Nanobody design against a divalent cation transporter

The target was a divalent cation transporter from Roseobacteraceae, possibly a single domain of it.

Target sequence: MPYAAFTTLHDAQLARDLARTVVKERLAACVQIGQVTSVFRWDGAVQEEPEFRLLFKTSAEALPNLKARALSDHPYDEPAFWAVEMDTGSDSFFDWIHTETKG

Starting nanobody, numbered sequentially along the chain: QVQLVETGGGLVQPGGSLKLSCAASGSISSFRYMGWYRQAPGKQRELVATMSNNGRIVSEDSVKGRFTISRDNAKNTVYLQMNSLKPEDTAVYYCNAVGGDFHPLQYWGQGTQVTVSS

Computed backbone of the complex, before any changes:
């Protein structure tokens, strides 16, 4: 069963480096990098900041190792990382994710 | 209001050394991430070296072995020891600090010029 996993960080070069590492190591079939605007409370105020969101397209089998690698390479000590199961998708796309995340 | 102040830049001959310092002041007493970026004329700003609050270091390959990042978390200060300087290290060096819980709030210094020429 494939998963969409996510993390965020502030720097495009760091995002690209992490994405390349996890694809090269077959921990994700694909990583999409998107610039987003985050709205959050911090330091007594509502903040609005650009950041980069990485979307990892991975398998259930690769997910634990993907999580470990993403956390170890993340520039923050306590980064956000989360994942959701893909309830449905095209068969060939799901097969591709499985094929590209075999270790 | 957070302010980052860089010091230590200047003109140096190839092979020389400089130590950059960046002190953070203002309403925030600690940052999750501090580090250094640089921008050469006509080029995009690039990461040089960063250090998390727990001591994790990320450095650009071209500076590994020559540049050393360190922090004094009690003073909210980050340092960059730059050895074996080369003309291609010529750039404006910017201090960067990241606050926030799970989403970054970035702070930037005004930059300090480093020029390596004979």
């Amino acid at each position: 069963m494939p998963y969409a996993a996510f993390t965020t960080l502030h720097d495009a070069q760091l995002a690209r480096d992490l994405a390349r590492t996890v694809v090269k190591e077959r921990l994700a079939a694909c990583v999409q990098i998107g610039q987003v605007t985050s709205v959050f409370r911090w330091d007594g105020a509502v903040q609005e900041e650009p950041e980069f969101r990485l979307l990892f397209k991975t398998s259930a089998e690769a997910l634990p190792n993907l999580k470990a690698r993403a956390l170890s390479d993340h520039p923050y000590d306590e980064p956000a990382f989360w994942a959701v199961e893909m309830d449905t998708g095209s068969d060939s796309f799901f097969d591709w994710i499985h094929t590209e995340t075999k270790g | 209001q957070v302010q980052l102040v860089e010091t230590g830049g200047g003109l140096v001959q190839p092979g020389g050394s400089l130590k950059l310092s960046c002190a953070a002041s203002g309403s925030i007493s600690s940052f999750r991430y501090m580090g250094w970026y640089r921008q050469a004329p006509g080029k995009q700003r690039e990461l040089v070296a960063t250090m998390s609050n727990n001591g994790r270091i990320v450095s650009e390959d071209s500076v590994k072995g020559r540049f050393t990042i360190s922090r004094d978390n009690a003073k909210n200060t980050v340092y960059l020891q730059m050895n074996s300087l080369k003309p291609e290290d010529t750039a404006v060096y910017y201090c960067n600090a990241v606050g926030g819980d799970f989403h970054p709030l970035q702070y930037w210094g005004q930059g300090t010029q480093v020029t390596v020429s004979s």

All structures and binding effects here were computed, and only experiments could confirm them.

Trial 1 changed G to K at position 100 and P to Y at position 104, both in the binder's CDR3. The pair ranked worse than the parent, the starting nanobody. Neither design could be placed reliably on the target, so no contacts explained the effect of the added charge and bulk.

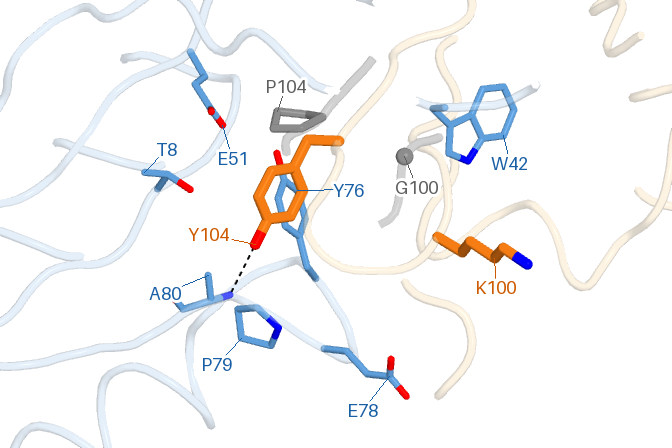
G to K at 100 and P to Y at 104, with old side chains gray, new ones orange and target residues, including W42, E51 and Y76, blue. Each close-up shows one of several predicted models, with close polar atoms joined by dashes; the text follows the consensus of the predictions, so the two can differ.

Trial 2 replaced N with T at position 96, at the base of CDR3. Predicted binding was weaker. An amide gave way to a branched hydroxyl side chain, but its position relative to the target was uncertain.

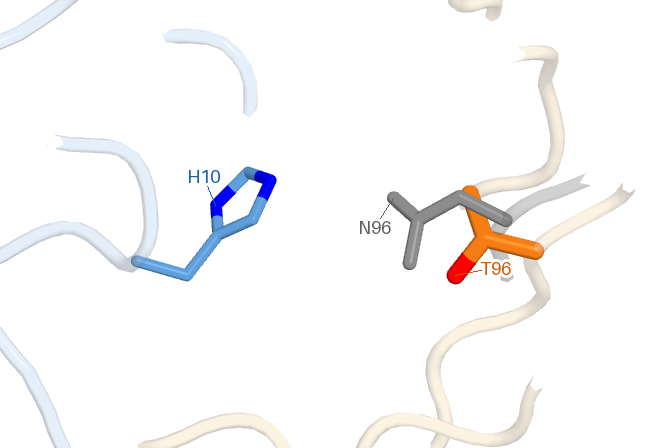
N to T at 96, with target H10.

Trial 3, G to S at position 100 in CDR3, ranked about level with the parent and was not kept. Serine restricts a backbone more than glycine does, but no dependable binding geometry emerged.

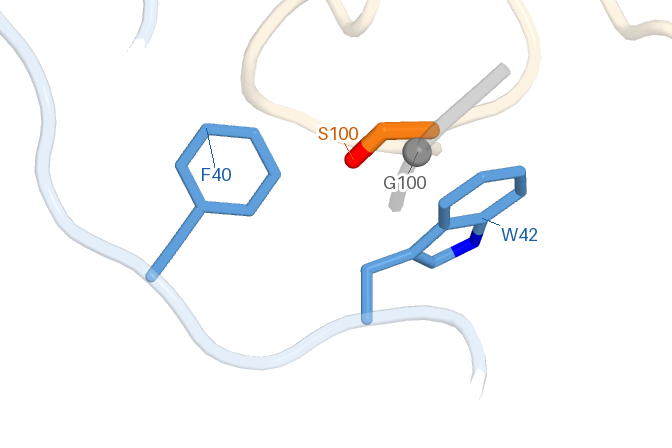
G to S at 100, with target F40 and W42.

Trial 4 combined R to I at position 32 in CDR1 with F to S at position 102 in CDR3. Together they were expected to hurt. The binder gave up a positive charge and an aromatic ring, and with its placement unresolved, neither loss could be singled out.

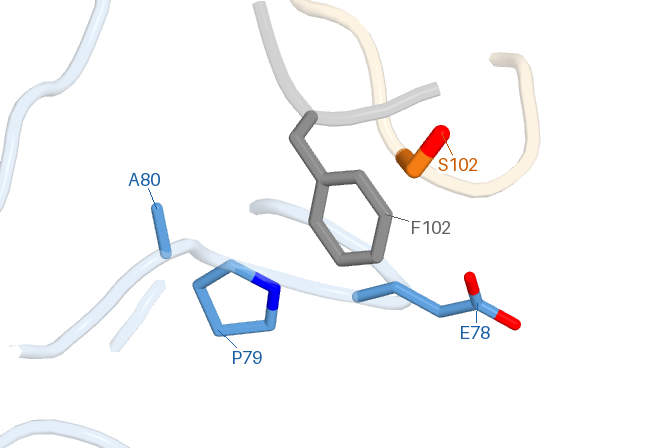
F to S at 102, with target E78, P79 and A80.

Trial 5 changed two CDR3 neighbours, H to K at position 103 and P to L at position 104. The result was a poorer predicted binder. Both rings became flexible side chains, with no trustworthy contacts to account for the decline.

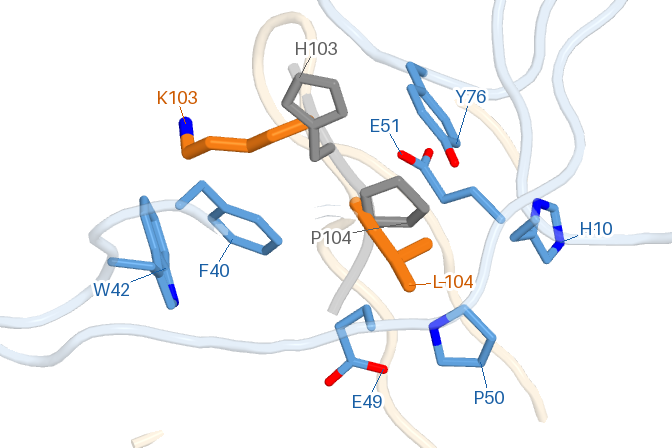
H to K at 103 and P to L at 104, with target residues including H10, F40 and E51.

Trial 6 made three replacements: V to Q at position 58 in CDR2, and V to R at position 98 and L to I at position 105 in CDR3. It ranked worse. Two hydrophobic side chains became polar or charged, but the model left unclear what they faced.

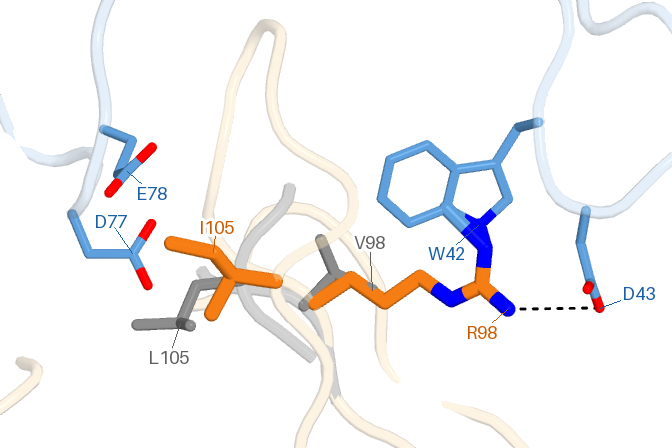
V to R at 98 and L to I at 105, the old binder laid onto the new pose, with target W42, D43, D77 and E78.

Trial 7 changed R to Y at position 56 in CDR2, along with D to L at position 101 and P to A at position 104 in CDR3. Predicted binding was about the same, and the parent stayed. Trading two charges for more hydrophobic groups did not settle the binder's orientation.

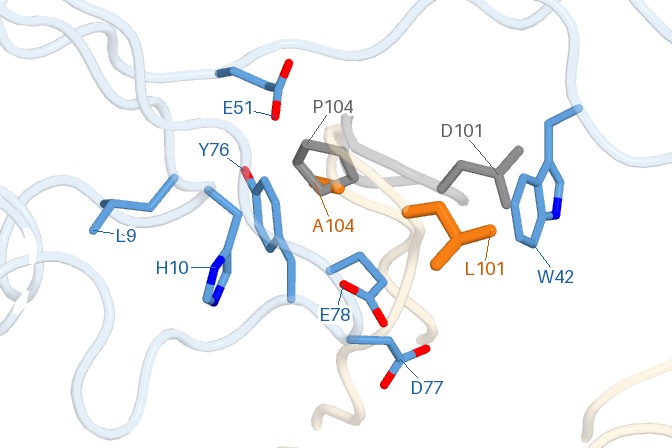
D to L at 101 and P to A at 104, with target residues including H10, W42 and E51.

Trial 8, H to Y at position 103 in CDR3, was expected to give a weaker binder. Neither ring had well-defined partners on the target, so the cause remained open.

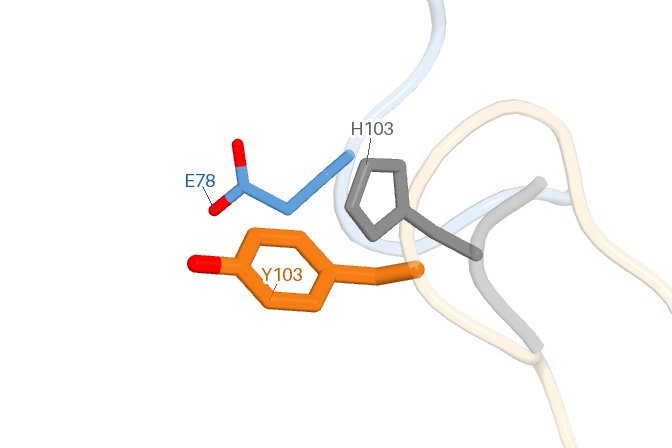
H to Y at 103, the old binder laid onto the new pose, with target E78.

Trial 9 replaced G with H at position 100 in CDR3. The ranking hardly moved, and glycine stayed. Like serine, the larger histidine left the complex poorly defined.

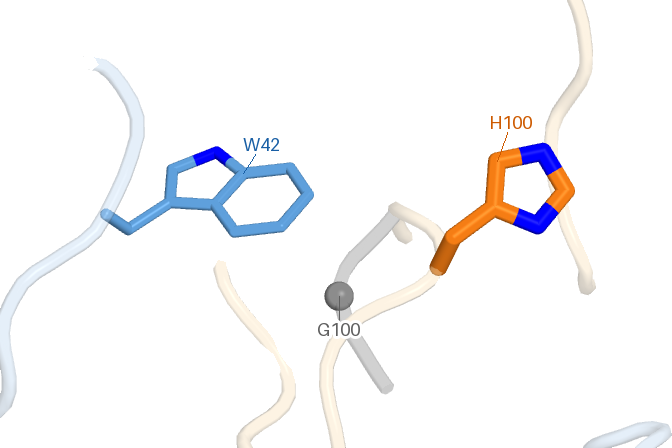
G to H at 100, the old binder laid onto the new pose, with target W42.

Trial 10 paired R to K at position 56 in CDR2 with Y to I at position 107 in CDR3. It ranked about the same as the parent. This variant could be placed on the target: binder K56 hydrogen-bonded to the backbone of target H74, while I107 found no consistent partner. That brought no predicted advantage, and the starting nanobody remained the parent.

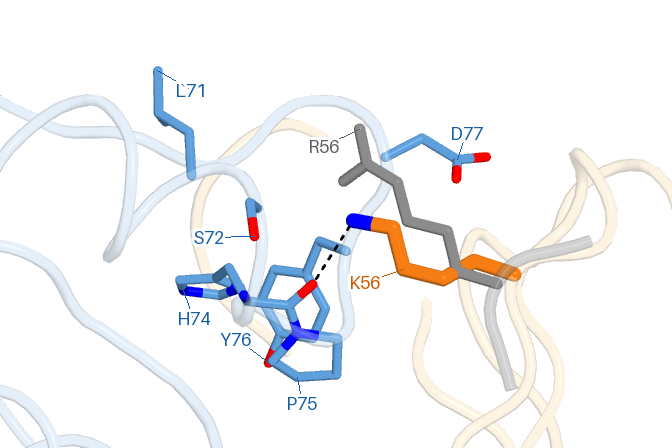
R to K at 56, with target residues including S72, H74 and D77.

Trial 11 changed L to Y at position 105 in CDR3. Predicted binding was far stronger, and this design became the parent. Where the leucine version had no reliable placement, Y105 lay against target F40, W42, Q47 and E49, all on strands. Tyrosine plausibly suited this mixed patch by offering a broad ring to the aromatic residues and a polar tip compatible with the glutamine and glutamate.

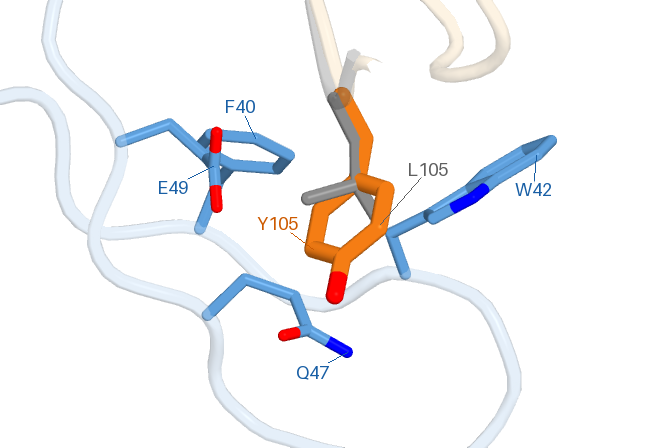
L to Y at 105, with target F40, W42, Q47 and E49.

Trial 12, S to Y at position 52 in CDR2, ranked far worse. The serine had hydrogen-bonded to target D77. The tyrosine instead rested on target D73, H74 and P75 and bonded to the D73 backbone, and the binder shifted. Binder R32 gained hydrogen bonds to the backbone of target L71, S72 and H74, but lost its contact with Y76 and its bond to the E78 backbone. The backbone of binder N54 also let go of D77. The ring was probably too large for a site where a small hydroxyl had fitted.

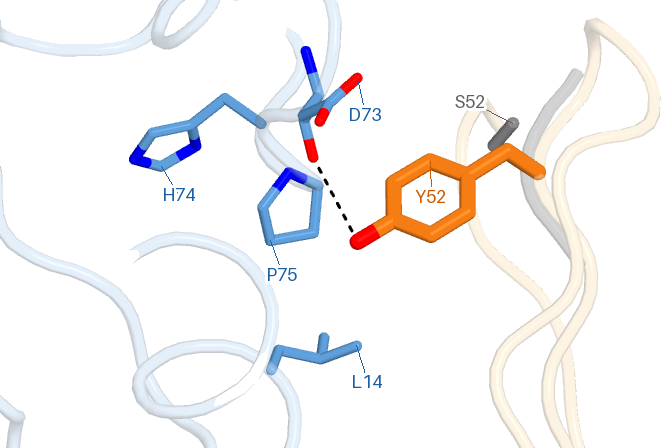
S to Y at 52, the old binder laid onto the new pose, with target L14, D73, H74 and P75.

Trial 13 combined V to F at position 58 in CDR2 with P to A at position 104 in CDR3. This was a better predicted binder, and both replacements were carried forward. F58 met target L14 as valine had, with a larger hydrophobic surface to offer. A104 kept the proline's contacts with target H10 and E51 and added a backbone hydrogen bond to E51. Alanine has the backbone NH that proline lacks, a likely contribution, though the two replacements were not separated.

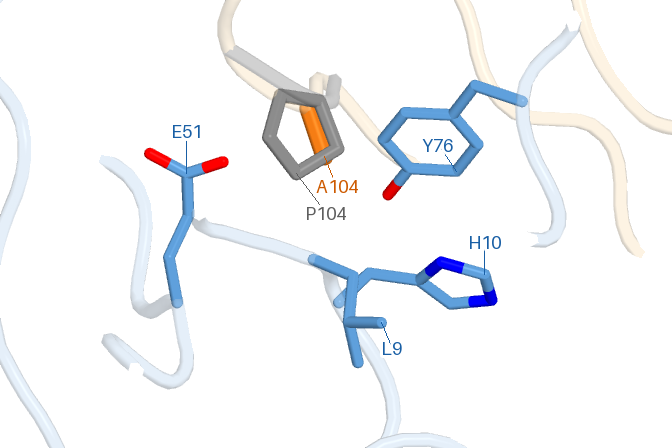
P to A at 104, with target L9, H10, E51 and Y76.

Trial 14 replaced F with V at position 102 in CDR3, which was expected to hurt. The phenylalanine had covered P79 and A80 in a target loop, whereas valine reached only A80. Binder S52 and N54 also lost their hydrogen bonds to target D77, suggesting that the ring helped hold that loop in register with CDR2.

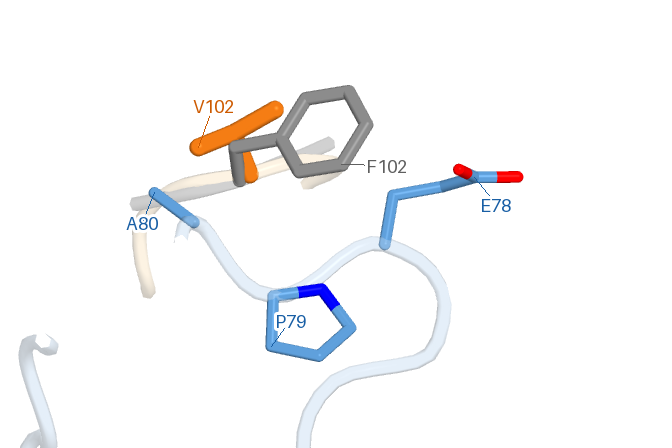
F to V at 102, with target E78, P79 and A80.

Trial 15 changed Y to S at position 33 in CDR1, R to I at position 56 in CDR2 and G to Y at position 100 in CDR3. Predicted binding was far weaker. Y33 had contacted target H10, L14, P75 and Y76, of which serine kept only Y76. R56 had hydrogen-bonded to the backbone of target S72, H74 and Y76, which isoleucine merely grazed. Y100 brushed target W42, as glycine had, and also E78. Elsewhere, binder F58 gained contact with target D17, and binder N54 lost a bond to target D77. Removing the arginine's hydrogen-bond donors was a plausible cause, but it was not tested alone.

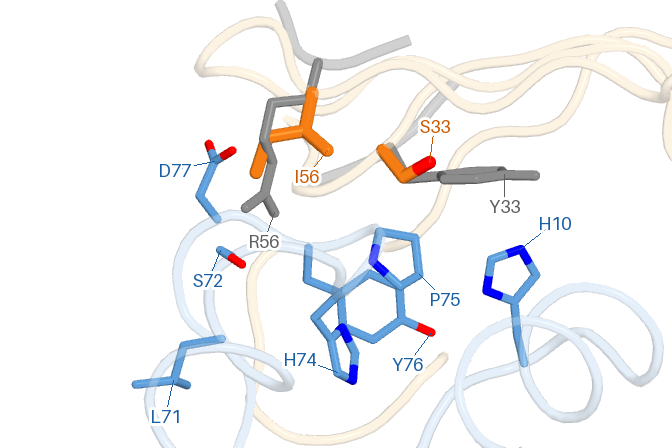
Y to S at 33 and R to I at 56, with target residues including H10, S72, H74 and Y76.

Trial 16 changed R to K at position 32 and Y to S at position 33 in CDR1, plus F to Y at position 102 in CDR3. The design was expected to be a far stronger binder and became the parent. K32 leaned on target Y76 as arginine had. S33 gave up the tyrosine's broad contact for a light touch on target H10, and Y102 kept target A80 but not P79. Binder R56 lost its bond to the backbone of target S72.

The gains lay earlier in CDR1, where S27 now hydrogen-bonded to target D43 and I28 settled against target W42 and D43. The replacements may have let CDR1 reach this patch, though none could be credited individually. Since serine at 33 was tolerated here, it was less likely to be the sole cause of the drop in trial 15.

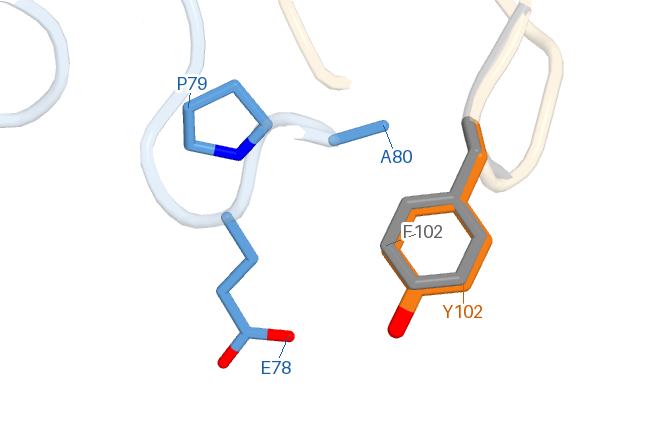
F to Y at 102, with target E78, P79 and A80.

Trial 17, T to W at position 50 in CDR2, produced a far poorer predicted binder. Threonine had only skimmed target L14, while tryptophan pressed against H10, L14, P75 and Y76. Binder R56 gained contact and a salt bridge with target D73 but lost its bonds to the backbone of L71 and Y76, and framework residue L47 came away from target D11. The bulky indole seemed to make its own contacts at the expense of more useful ones nearby.

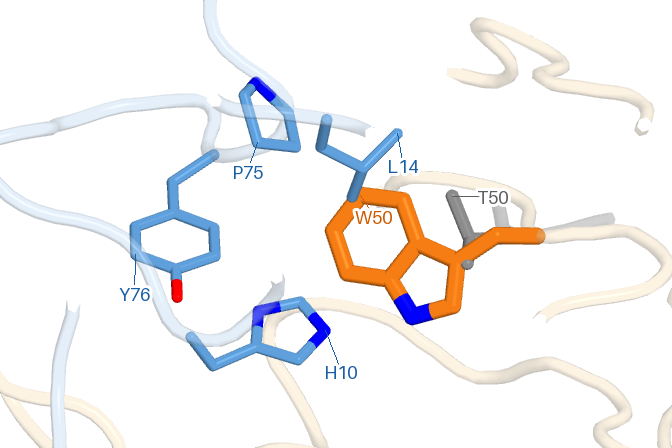
T to W at 50, with target H10, L14, P75 and Y76.

Trial 18 replaced D with N at position 101 in CDR3. Predicted binding was essentially unchanged, and the parent was retained. The neutral amide made fuller contact with target W42 than aspartate had, so neither that contact nor the charge appeared to matter much.

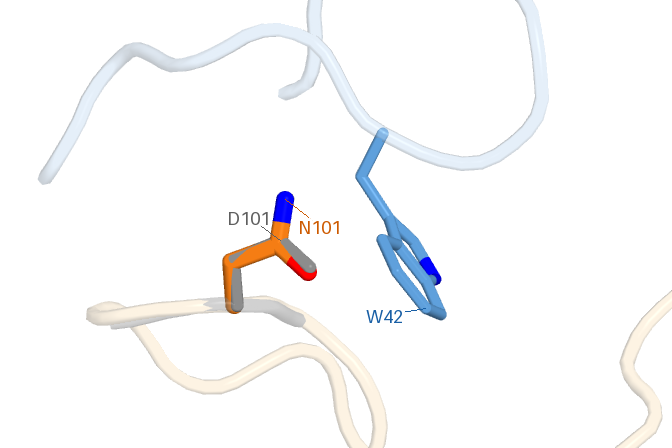
D to N at 101, with target W42.

Trial 19 changed A to P at position 104 and Y to F at position 107, both in CDR3. It ranked worse. Proline still touched target H10 and E51 but could not donate the backbone hydrogen bond to E51. Phenylalanine sat against target W42 without the hydrogen bond that tyrosine had made to it. Binder H103 gained contact with target S38, while binder S27 lost its bond to target D43 and binder Y105 lost contact with target F40. Each replacement removed a hydrogen-bonding group, and either or both could explain the decline.

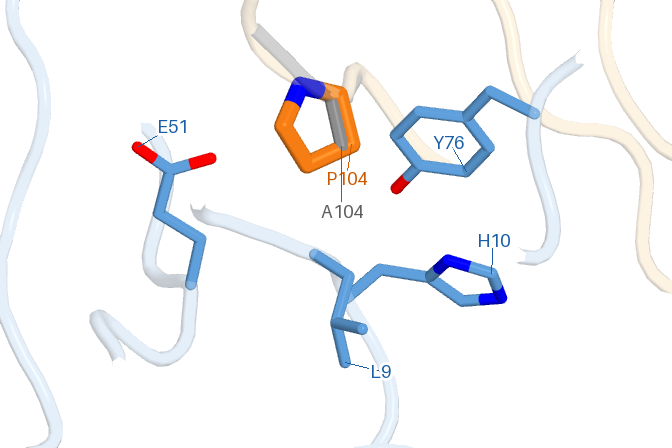
A to P at 104, with target L9, H10, E51 and Y76.

The best design overall came from trial 16. It carried R to K at 32, Y to S at 33, V to F at 58, F to Y at 102, P to A at 104 and L to Y at 105. It ranked far better than the start and had a confidently predicted interface.

Final sequence: QVQLVETGGGLVQPGGSLKLSCAASGSISSFKSMGWYRQAPGKQRELVATMSNNGRIFSEDSVKGRFTISRDNAKNTVYLQMNSLKPEDTAVYYCNAVGGDYHAYQYWGQGTQVTVSS

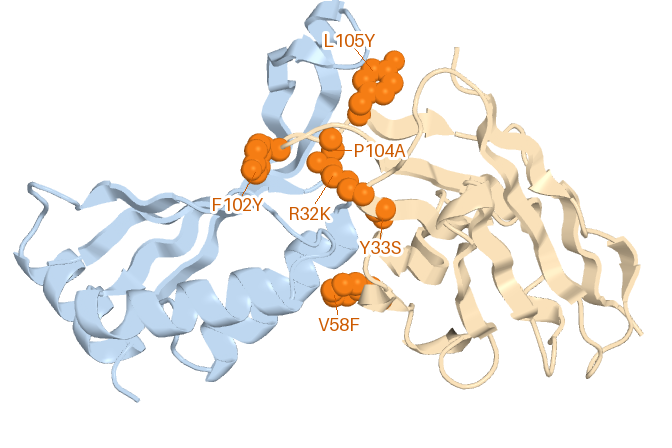
The whole final complex, with the target pale blue, the binder pale orange and side chains that differ from the start as orange spheres.

Against this target, the predictions most clearly favored tyrosine at binder position 105, on the strand patch of target F40, W42, Q47 and E49. Around it, the preferred design placed hydrogen-bonding groups: H103 and the backbone NH of A104 toward target E51, Y107 toward target W42, and S27 toward target D43, with hydrophobic I28 alongside. On the target stretch from L71 to A80, the predictions favored small polar S52 and N54 facing target D77, a long positive R56 that bonded to the backbone and formed a salt bridge with D77, and an aromatic ring at 102 against target A80. K32, S33 and Y102 were supported only as a set. Binder L47 and F58 supplied hydrophobic cover for target L14, binder V98 and Q106 met target H10, and framework Y37 hydrogen-bonded to target D11.

The predictions disfavored bulky aromatics at binder positions 50 and 52 and shrinking 102 to valine. With less certainty, because these came in combinations, they also disfavored isoleucine at 56, proline at 104 and phenylalanine at 107. In general, they favored keeping the hydrogen bonds to target E51, D77 and the nearby backbone over adding bulk that displaced them.